# Nanobody substitutions against a Streptomyces carrier domain-containing protein

Target, a carrier domain-containing protein from Streptomyces (possibly a single domain of it): MFNGAANEAFSDVDGISRVIGAEMGDILSRVPLTPDEDFAASGGDSLRAVDLINRLVDRWHPVEGDAAERLRAALVTAVFDQATPGHLAAVVVAESRPPAT

Starting nanobody binder, numbered sequentially along the chain: QVQLVESGGGLVQAGDSLRLSCAASGRAGMFFGLGWFRQAPGKERERVASIDWLYSSIDYADSVKGRFTISRDNAKRTLYLQMNTLKPEDTAVYYCAAGPVDSFDYWGQGTQVTVSS

Binding was never measured; all structures and effects described here are computed predictions.

## 1. p.Tyr106His

The calculation disfavors p.Tyr106His relative to the starting design, the initial incumbent. In the binder's CDR3, Tyr106 rests against target Phe80. The smaller, more polar histidine may cover that ring less well, but the variant has no reliable pose to show this.

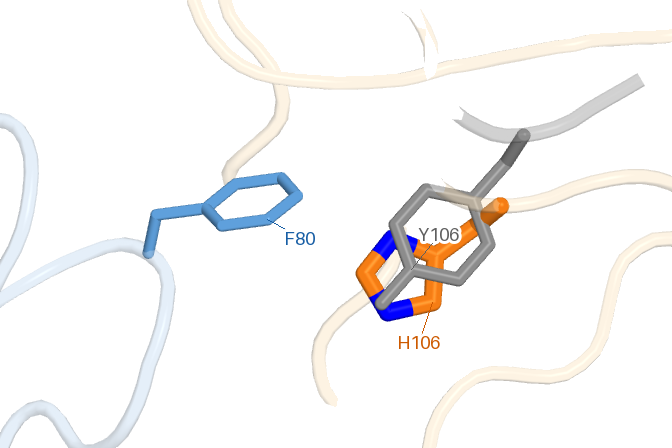
Binder p.Tyr106His near target Phe80, with the old side chain gray, the new one orange and target residues blue. Dashes in these pictures mark polar contacts in a single prediction; the text counts only contacts that most of the models share.

## 2. p.Tyr106Trp

With p.Tyr106Trp, the design ranks lower than the incumbent. Tryptophan offers target Phe80 a larger aromatic face, yet the binder's placement becomes uncertain. Adding ring area here is not enough in this background.

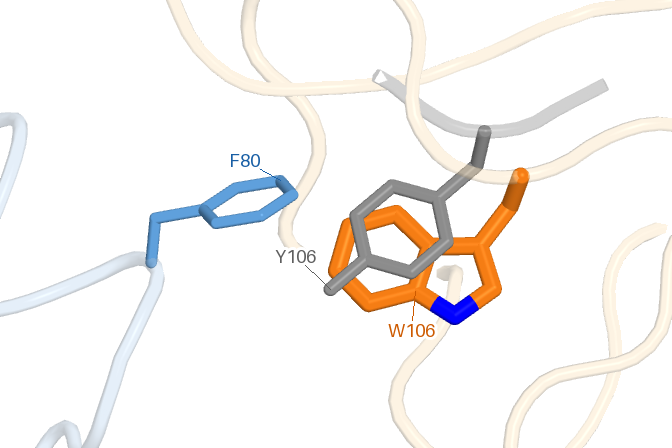
Binder p.Tyr106Trp beside target Phe80.

## 3. p.Arg27Ile, p.Gly29Met, p.Phe32Leu, p.Tyr106Asn

Together, p.Arg27Ile, p.Gly29Met, p.Phe32Leu and p.Tyr106Asn are disfavored. In the incumbent's CDR1, Arg27 forms a salt bridge with target Asp38 and hydrogen-bonds to the target backbone at Val79, Phe80 and Asp81. Binder Gly29 makes a backbone hydrogen bond with target Ser46, and binder Phe32 covers target Ala49, Ile53, Val76 and Val79. Isoleucine cannot reproduce arginine's polar bonds, but the pose is unresolved and no individual cause emerges.

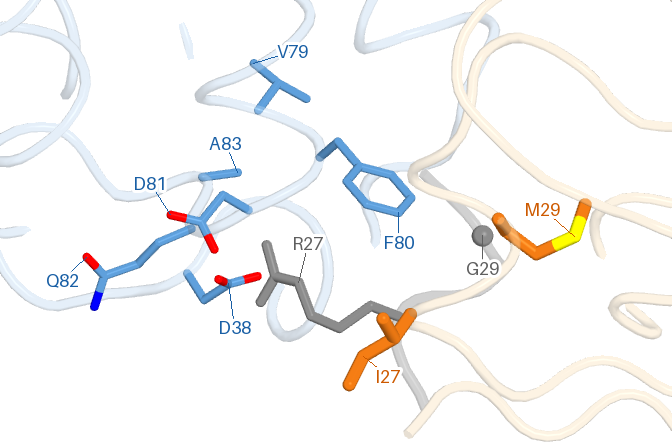
Binder p.Arg27Ile and p.Gly29Met, overlaid on the earlier pose, with target Asp38 and Val79 through Ala83.

## 4. p.Trp53Leu, p.Pro100Leu, p.Tyr106Trp

The combination of p.Trp53Leu, p.Pro100Leu and p.Tyr106Trp ranks higher and becomes the incumbent. In CDR2, Trp53 lies against target Ser46 and Leu47, whereas Leu53 only grazes them and Val50. Binder Leu100 and Trp106 both retain nonpolar contact with target Phe80. Elsewhere, binder Leu54 gains target Val50 and binder Tyr55 hydrogen-bonds to target Glu69, while the salt bridge to target Asp38 disappears.

Because Trp106 alone is disfavored, the gain appears to require at least one of the leucines.

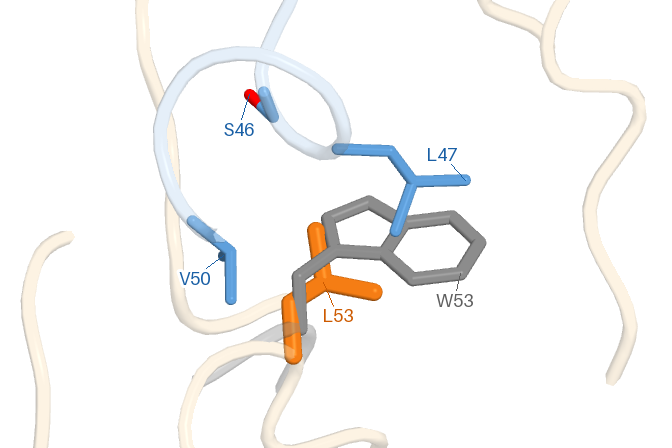
Binder p.Trp53Leu with target Ser46, Leu47 and Val50.

## 5. p.Leu54His

The calculation strongly disfavors p.Leu54His. Binder Leu54 sits against target Val50, Arg72 and Val76, while the histidine variant finds no dependable placement. A rigid, polar ring probably suits this largely nonpolar patch less well than an aliphatic chain.

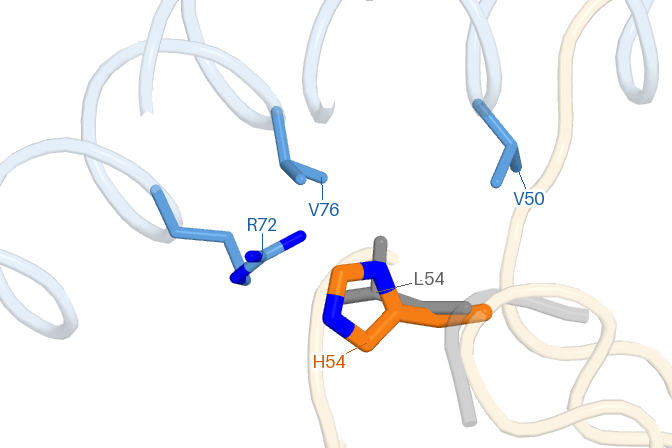
Binder p.Leu54His among target Val50, Arg72 and Val76.

## 6. p.Leu53Ile, p.Tyr55Glu, p.Leu100Phe, p.Trp106Leu

A design carrying p.Leu53Ile, p.Tyr55Glu, p.Leu100Phe and p.Trp106Leu ranks far lower. It replaces the binder's hydrogen-bond donor to target Glu69 with a carboxylate, which could repel that residue, and reshapes two side chains that meet target Phe80. Without a trustworthy pose, these effects cannot be separated.

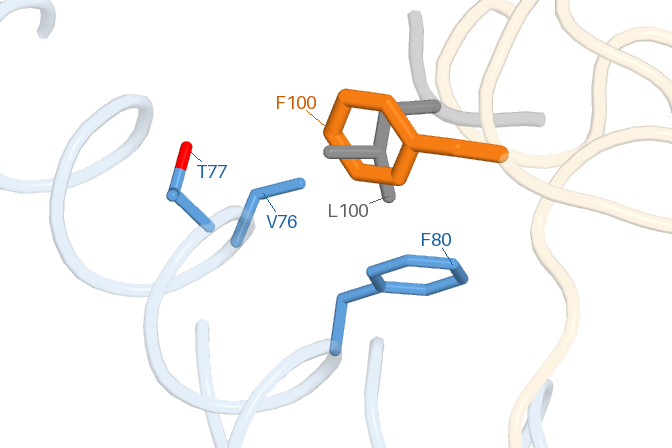
Binder p.Leu100Phe near target Val76, Thr77 and Phe80.

## 7. p.Leu54Met

On its own, p.Leu54Met is favored, and it is carried forward. Methionine preserves leucine's contacts with target Val50, Arg72 and Val76 and also reaches Ile53. Its longer, flexible chain plausibly fills this helical surface more completely, without the polarity of histidine. At target Phe80, binder Asp105 gains packing as binder Phe31 loses it.

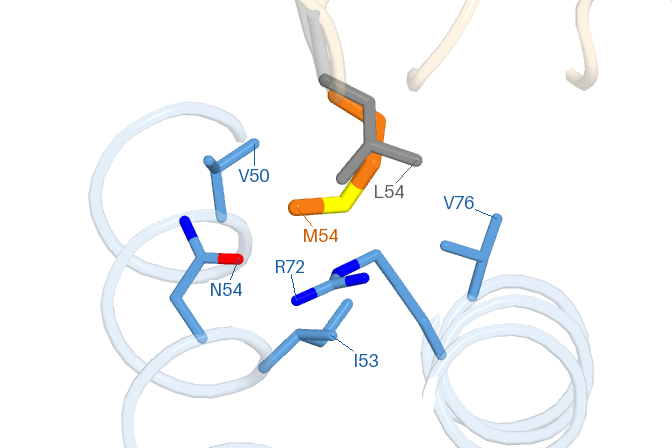
Binder p.Leu54Met with target Val50, Ile53, Asn54, Arg72 and Val76.

## 8. p.Ala28Glu, p.Phe31Ser, p.Gly99Asn

Combining p.Ala28Glu, p.Phe31Ser and p.Gly99Asn is strongly disfavored. In the incumbent, Ala28 and Gly99 brush target Ala40 and Phe80, respectively, and Phe31 hydrogen-bonds through its backbone to target Ser46. Larger polar groups beside nonpolar target residues may be costly, as may losing the ring, but the variant's pose is too uncertain to say.

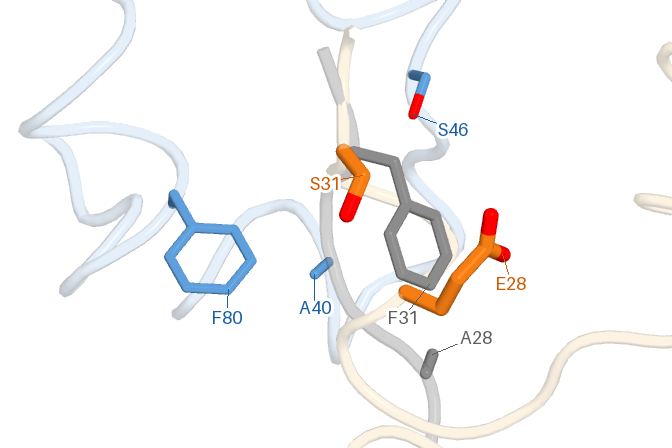
Binder p.Phe31Ser and p.Ala28Glu with target Ala40, Ser46 and Phe80.

## 9. p.Gly29Ser, p.Phe31Met, p.Phe32Tyr, p.Leu53Tyr

The set p.Gly29Ser, p.Phe31Met, p.Phe32Tyr and p.Leu53Tyr falls far below the incumbent. Binder Phe32 occupies a hydrophobic surface formed by target Ala49, Val50, Ile53, Val76, Val79 and Phe80, where a tyrosine hydroxyl might lack a partner. The other substitutions all lie near target Ser46 and could also contribute. No convincing pose is obtained.

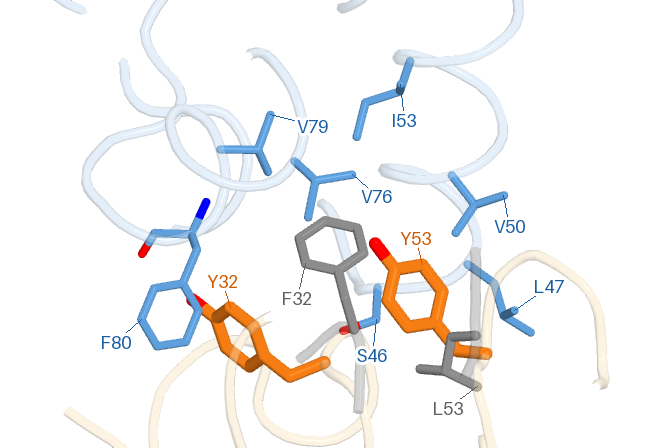
Binder p.Phe32Tyr and p.Leu53Tyr, superimposed on the earlier pose, with target residues including Ser46, Val50, Ile53, Val76 and Phe80.

## 10. p.Tyr55Val

The single substitution p.Tyr55Val ranks far lower. Binder Tyr55 hydrogen-bonds to target Glu69 and leans on target Arg72, whereas valine makes no persistent target contact. The site therefore seems to need tyrosine's reach and hydroxyl. Binder Phe32, Met54 and Asn74 also lose contact with target Val79, Ile53 and Leu47, respectively, and new packing by binder Phe31 and Val101 does not compensate.

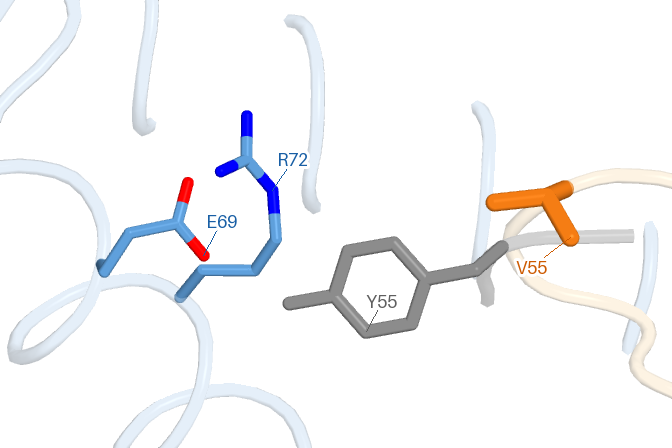
Binder p.Tyr55Val beside target Glu69 and Arg72.

## 11. p.Gly29Ile, p.Leu34Met, p.Tyr55Leu

The calculation heavily disfavors p.Gly29Ile with p.Leu34Met and p.Tyr55Leu. Binder Ile29 reaches target Phe80, binder Asp105 leaves it, and binder Met30 gains target Gly44. Binder position 34 stays off the interface. Like valine, Leu55 loses target Glu69 and Arg72, making it a likely contributor, although it is not isolated here.

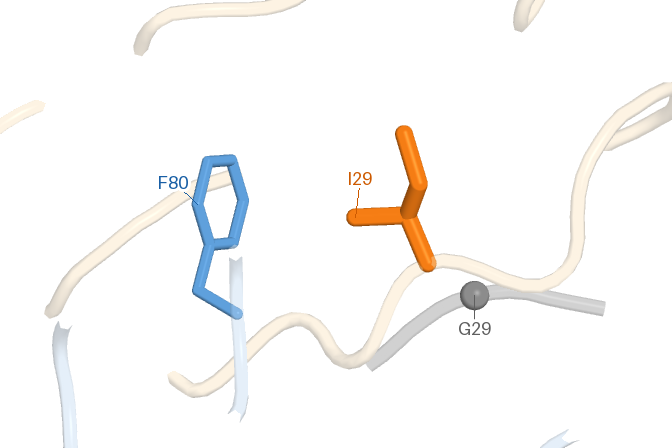
Binder p.Gly29Ile near target Phe80.

## 12. p.Leu100Gly

Introducing p.Leu100Gly lowers the ranking sharply. Binder Leu100 presses against target Phe80, while glycine makes only glancing contact. Removing the side chain probably uncovers the ring and may also loosen CDR3.

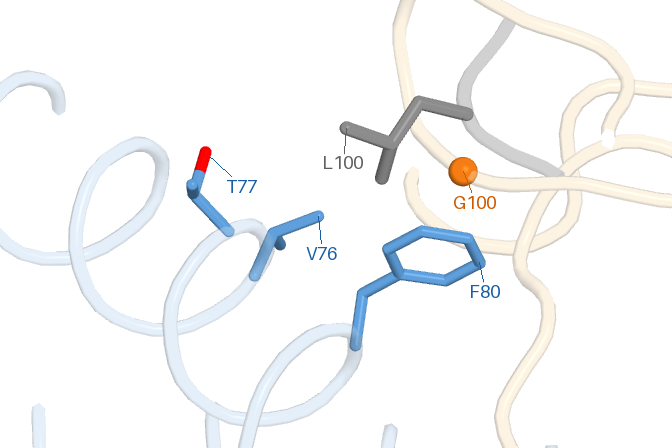
Binder p.Leu100Gly with target Val76, Thr77 and Phe80.

## 13. p.Gly99Pro, p.Leu100Arg, p.Asp105Thr

Jointly, p.Gly99Pro, p.Leu100Arg and p.Asp105Thr are strongly disfavored. All three CDR3 positions border target Phe80 in the incumbent. Proline restricts the backbone and arginine puts a charge where leucine supplies nonpolar cover. Either could disturb the loop, but the variant cannot be placed with confidence.

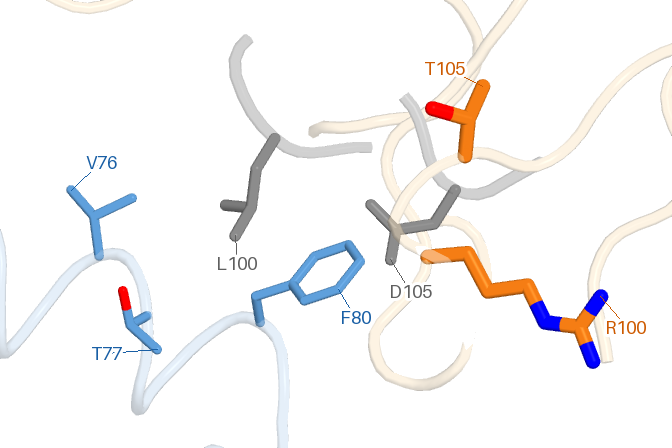
Binder p.Leu100Arg and p.Asp105Thr, overlaid on the earlier pose, with target Val76, Thr77 and Phe80.

## 14. p.Arg27Lys, p.Gly29Ile, p.Phe31Leu, p.Gly33Leu

With p.Arg27Lys, p.Gly29Ile, p.Phe31Leu and p.Gly33Leu, the design ranks higher and replaces the incumbent. Binder Arg27 has no stable target contact in the preceding incumbent, whereas Lys27 lies against target Phe80 and hydrogen-bonds to the backbone of Asp81. This suits lysine's hydrocarbon stem and terminal amine. Binder Ile29 skims target Ala40, Gly44, Asp45 and Ser46. Binder Leu31 trades the backbone bond to target Ser46 for light contact with Ser46 and Phe80, and position 33 remains off the interface.

Binder Val2, Met30 and Val101 gain target Phe80, Gly44 and Ala73, respectively, while binder Phe32, Asn74 and Asp105 lose target Val79, Leu47 and Phe80. The benefit cannot be assigned to any one substitution.

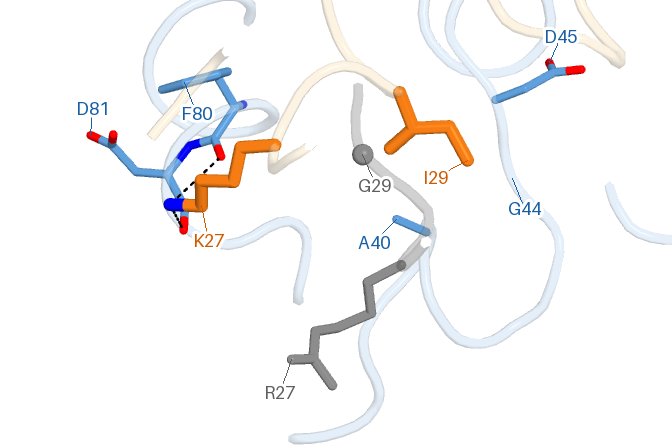
Binder p.Gly29Ile and p.Arg27Lys with target Ala40, Gly44, Asp45, Phe80 and Asp81.

## 15. p.Leu53Gly, p.Leu100Val, p.Val101Thr

The calculation places p.Leu53Gly with p.Leu100Val and p.Val101Thr far below the incumbent. Binder Val100 keeps target Phe80 and adds Val76. However, the more polar Thr101 only grazes target Val76 and Thr77, where Val101 rests on Ala73 and Val76, and Gly53 retains just a slight contact with target Val50. Binder Met30 also loses target Phe39, Gly44 and Ala49. Thinner nonpolar packing across several loops may explain the drop.

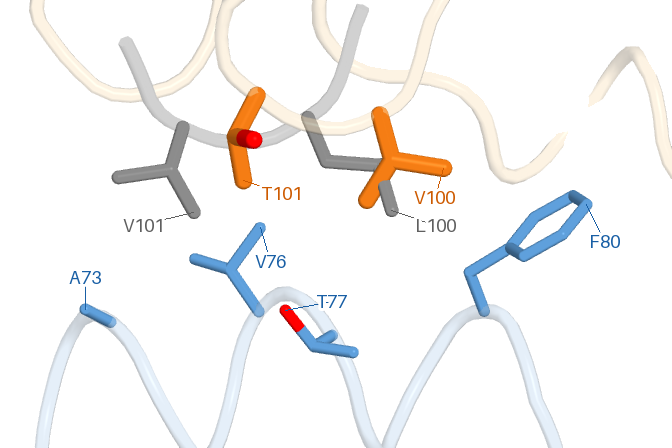
Binder p.Leu100Val and p.Val101Thr with target Ala73, Val76, Thr77 and Phe80.

## 16. p.Ile29Trp, p.Phe32Ala, p.Leu53Tyr, p.Leu100Gln

The substitutions p.Ile29Trp, p.Phe32Ala, p.Leu53Tyr and p.Leu100Gln are strongly disfavored as a group. They remove the binder ring covering target Ala49, Val50, Ile53 and Val76, put an amide beside target Phe80 and add bulk at two lightly contacting positions. The pose is unreliable, so the contribution of each remains unknown.

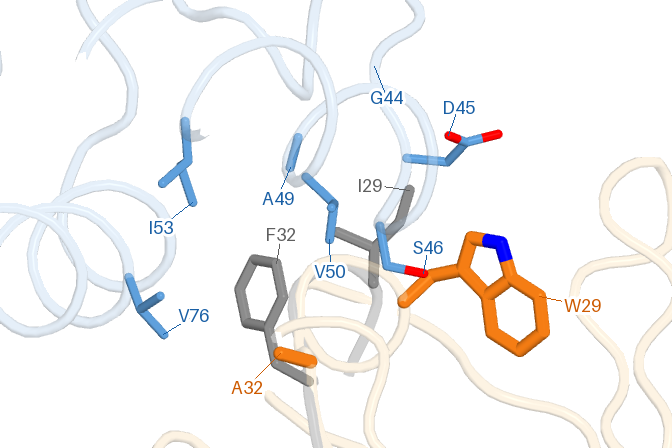
Binder p.Phe32Ala and p.Ile29Trp with target residues including Asp45, Ser46, Ala49, Val50, Ile53 and Val76.

## Resulting design and target preferences

Design 14 is the best overall. It accumulates the substitutions of designs 4, 7 and 14 and ranks far higher than the start, with a moderately confident predicted interface.

Final sequence: QVQLVESGGGLVQAGDSLRLSCAASGKAIMLFLLGWFRQAPGKERERVASIDLMYSSIDYADSVKGRFTISRDNAKRTLYLQMNTLKPEDTAVYYCAAGLVDSFDWWGQGTQVTVSS

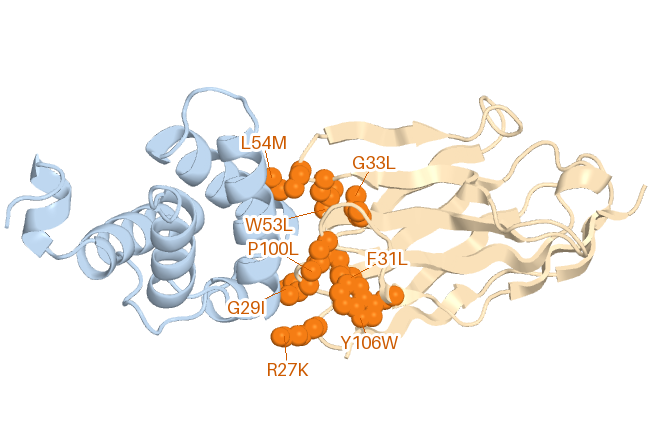
The whole final complex, with the target pale blue, the binder pale orange and side chains that differ from the start shown as orange spheres.

The predictions favor broad nonpolar cover of the target's helices. Binder Phe32 and Met54 share the surface around target Val50, Ile53 and Val76, with flexible methionine preferred to leucine at position 54. Binder Val101 covers target Ala73 and Val76, and binder Met30 extends from target Phe39 and Ala40 to Ala49 and Val79. Target Phe80 is surrounded by binder Val2, Lys27, Leu100 and Trp106, although that tryptophan appears in favored designs only alongside other substitutions.

Among polar contacts, the bond from binder Tyr55 to target Glu69 has the best support. Binder Lys27 also bonds to the backbone of target Asp81, and binder framework residues Arg72 and Asn74 bond to target Ser46 and Asp45, respectively. A salt bridge to target Asp38 appears dispensable.

The predictions argue most directly against histidine at binder position 54, valine at 55, glycine at 100, and histidine or tryptophan at 106 in the starting background. Replacing binder Phe32 or putting polar side chains at 100 and 101 also looks unfavorable, though that evidence comes only from combined substitutions.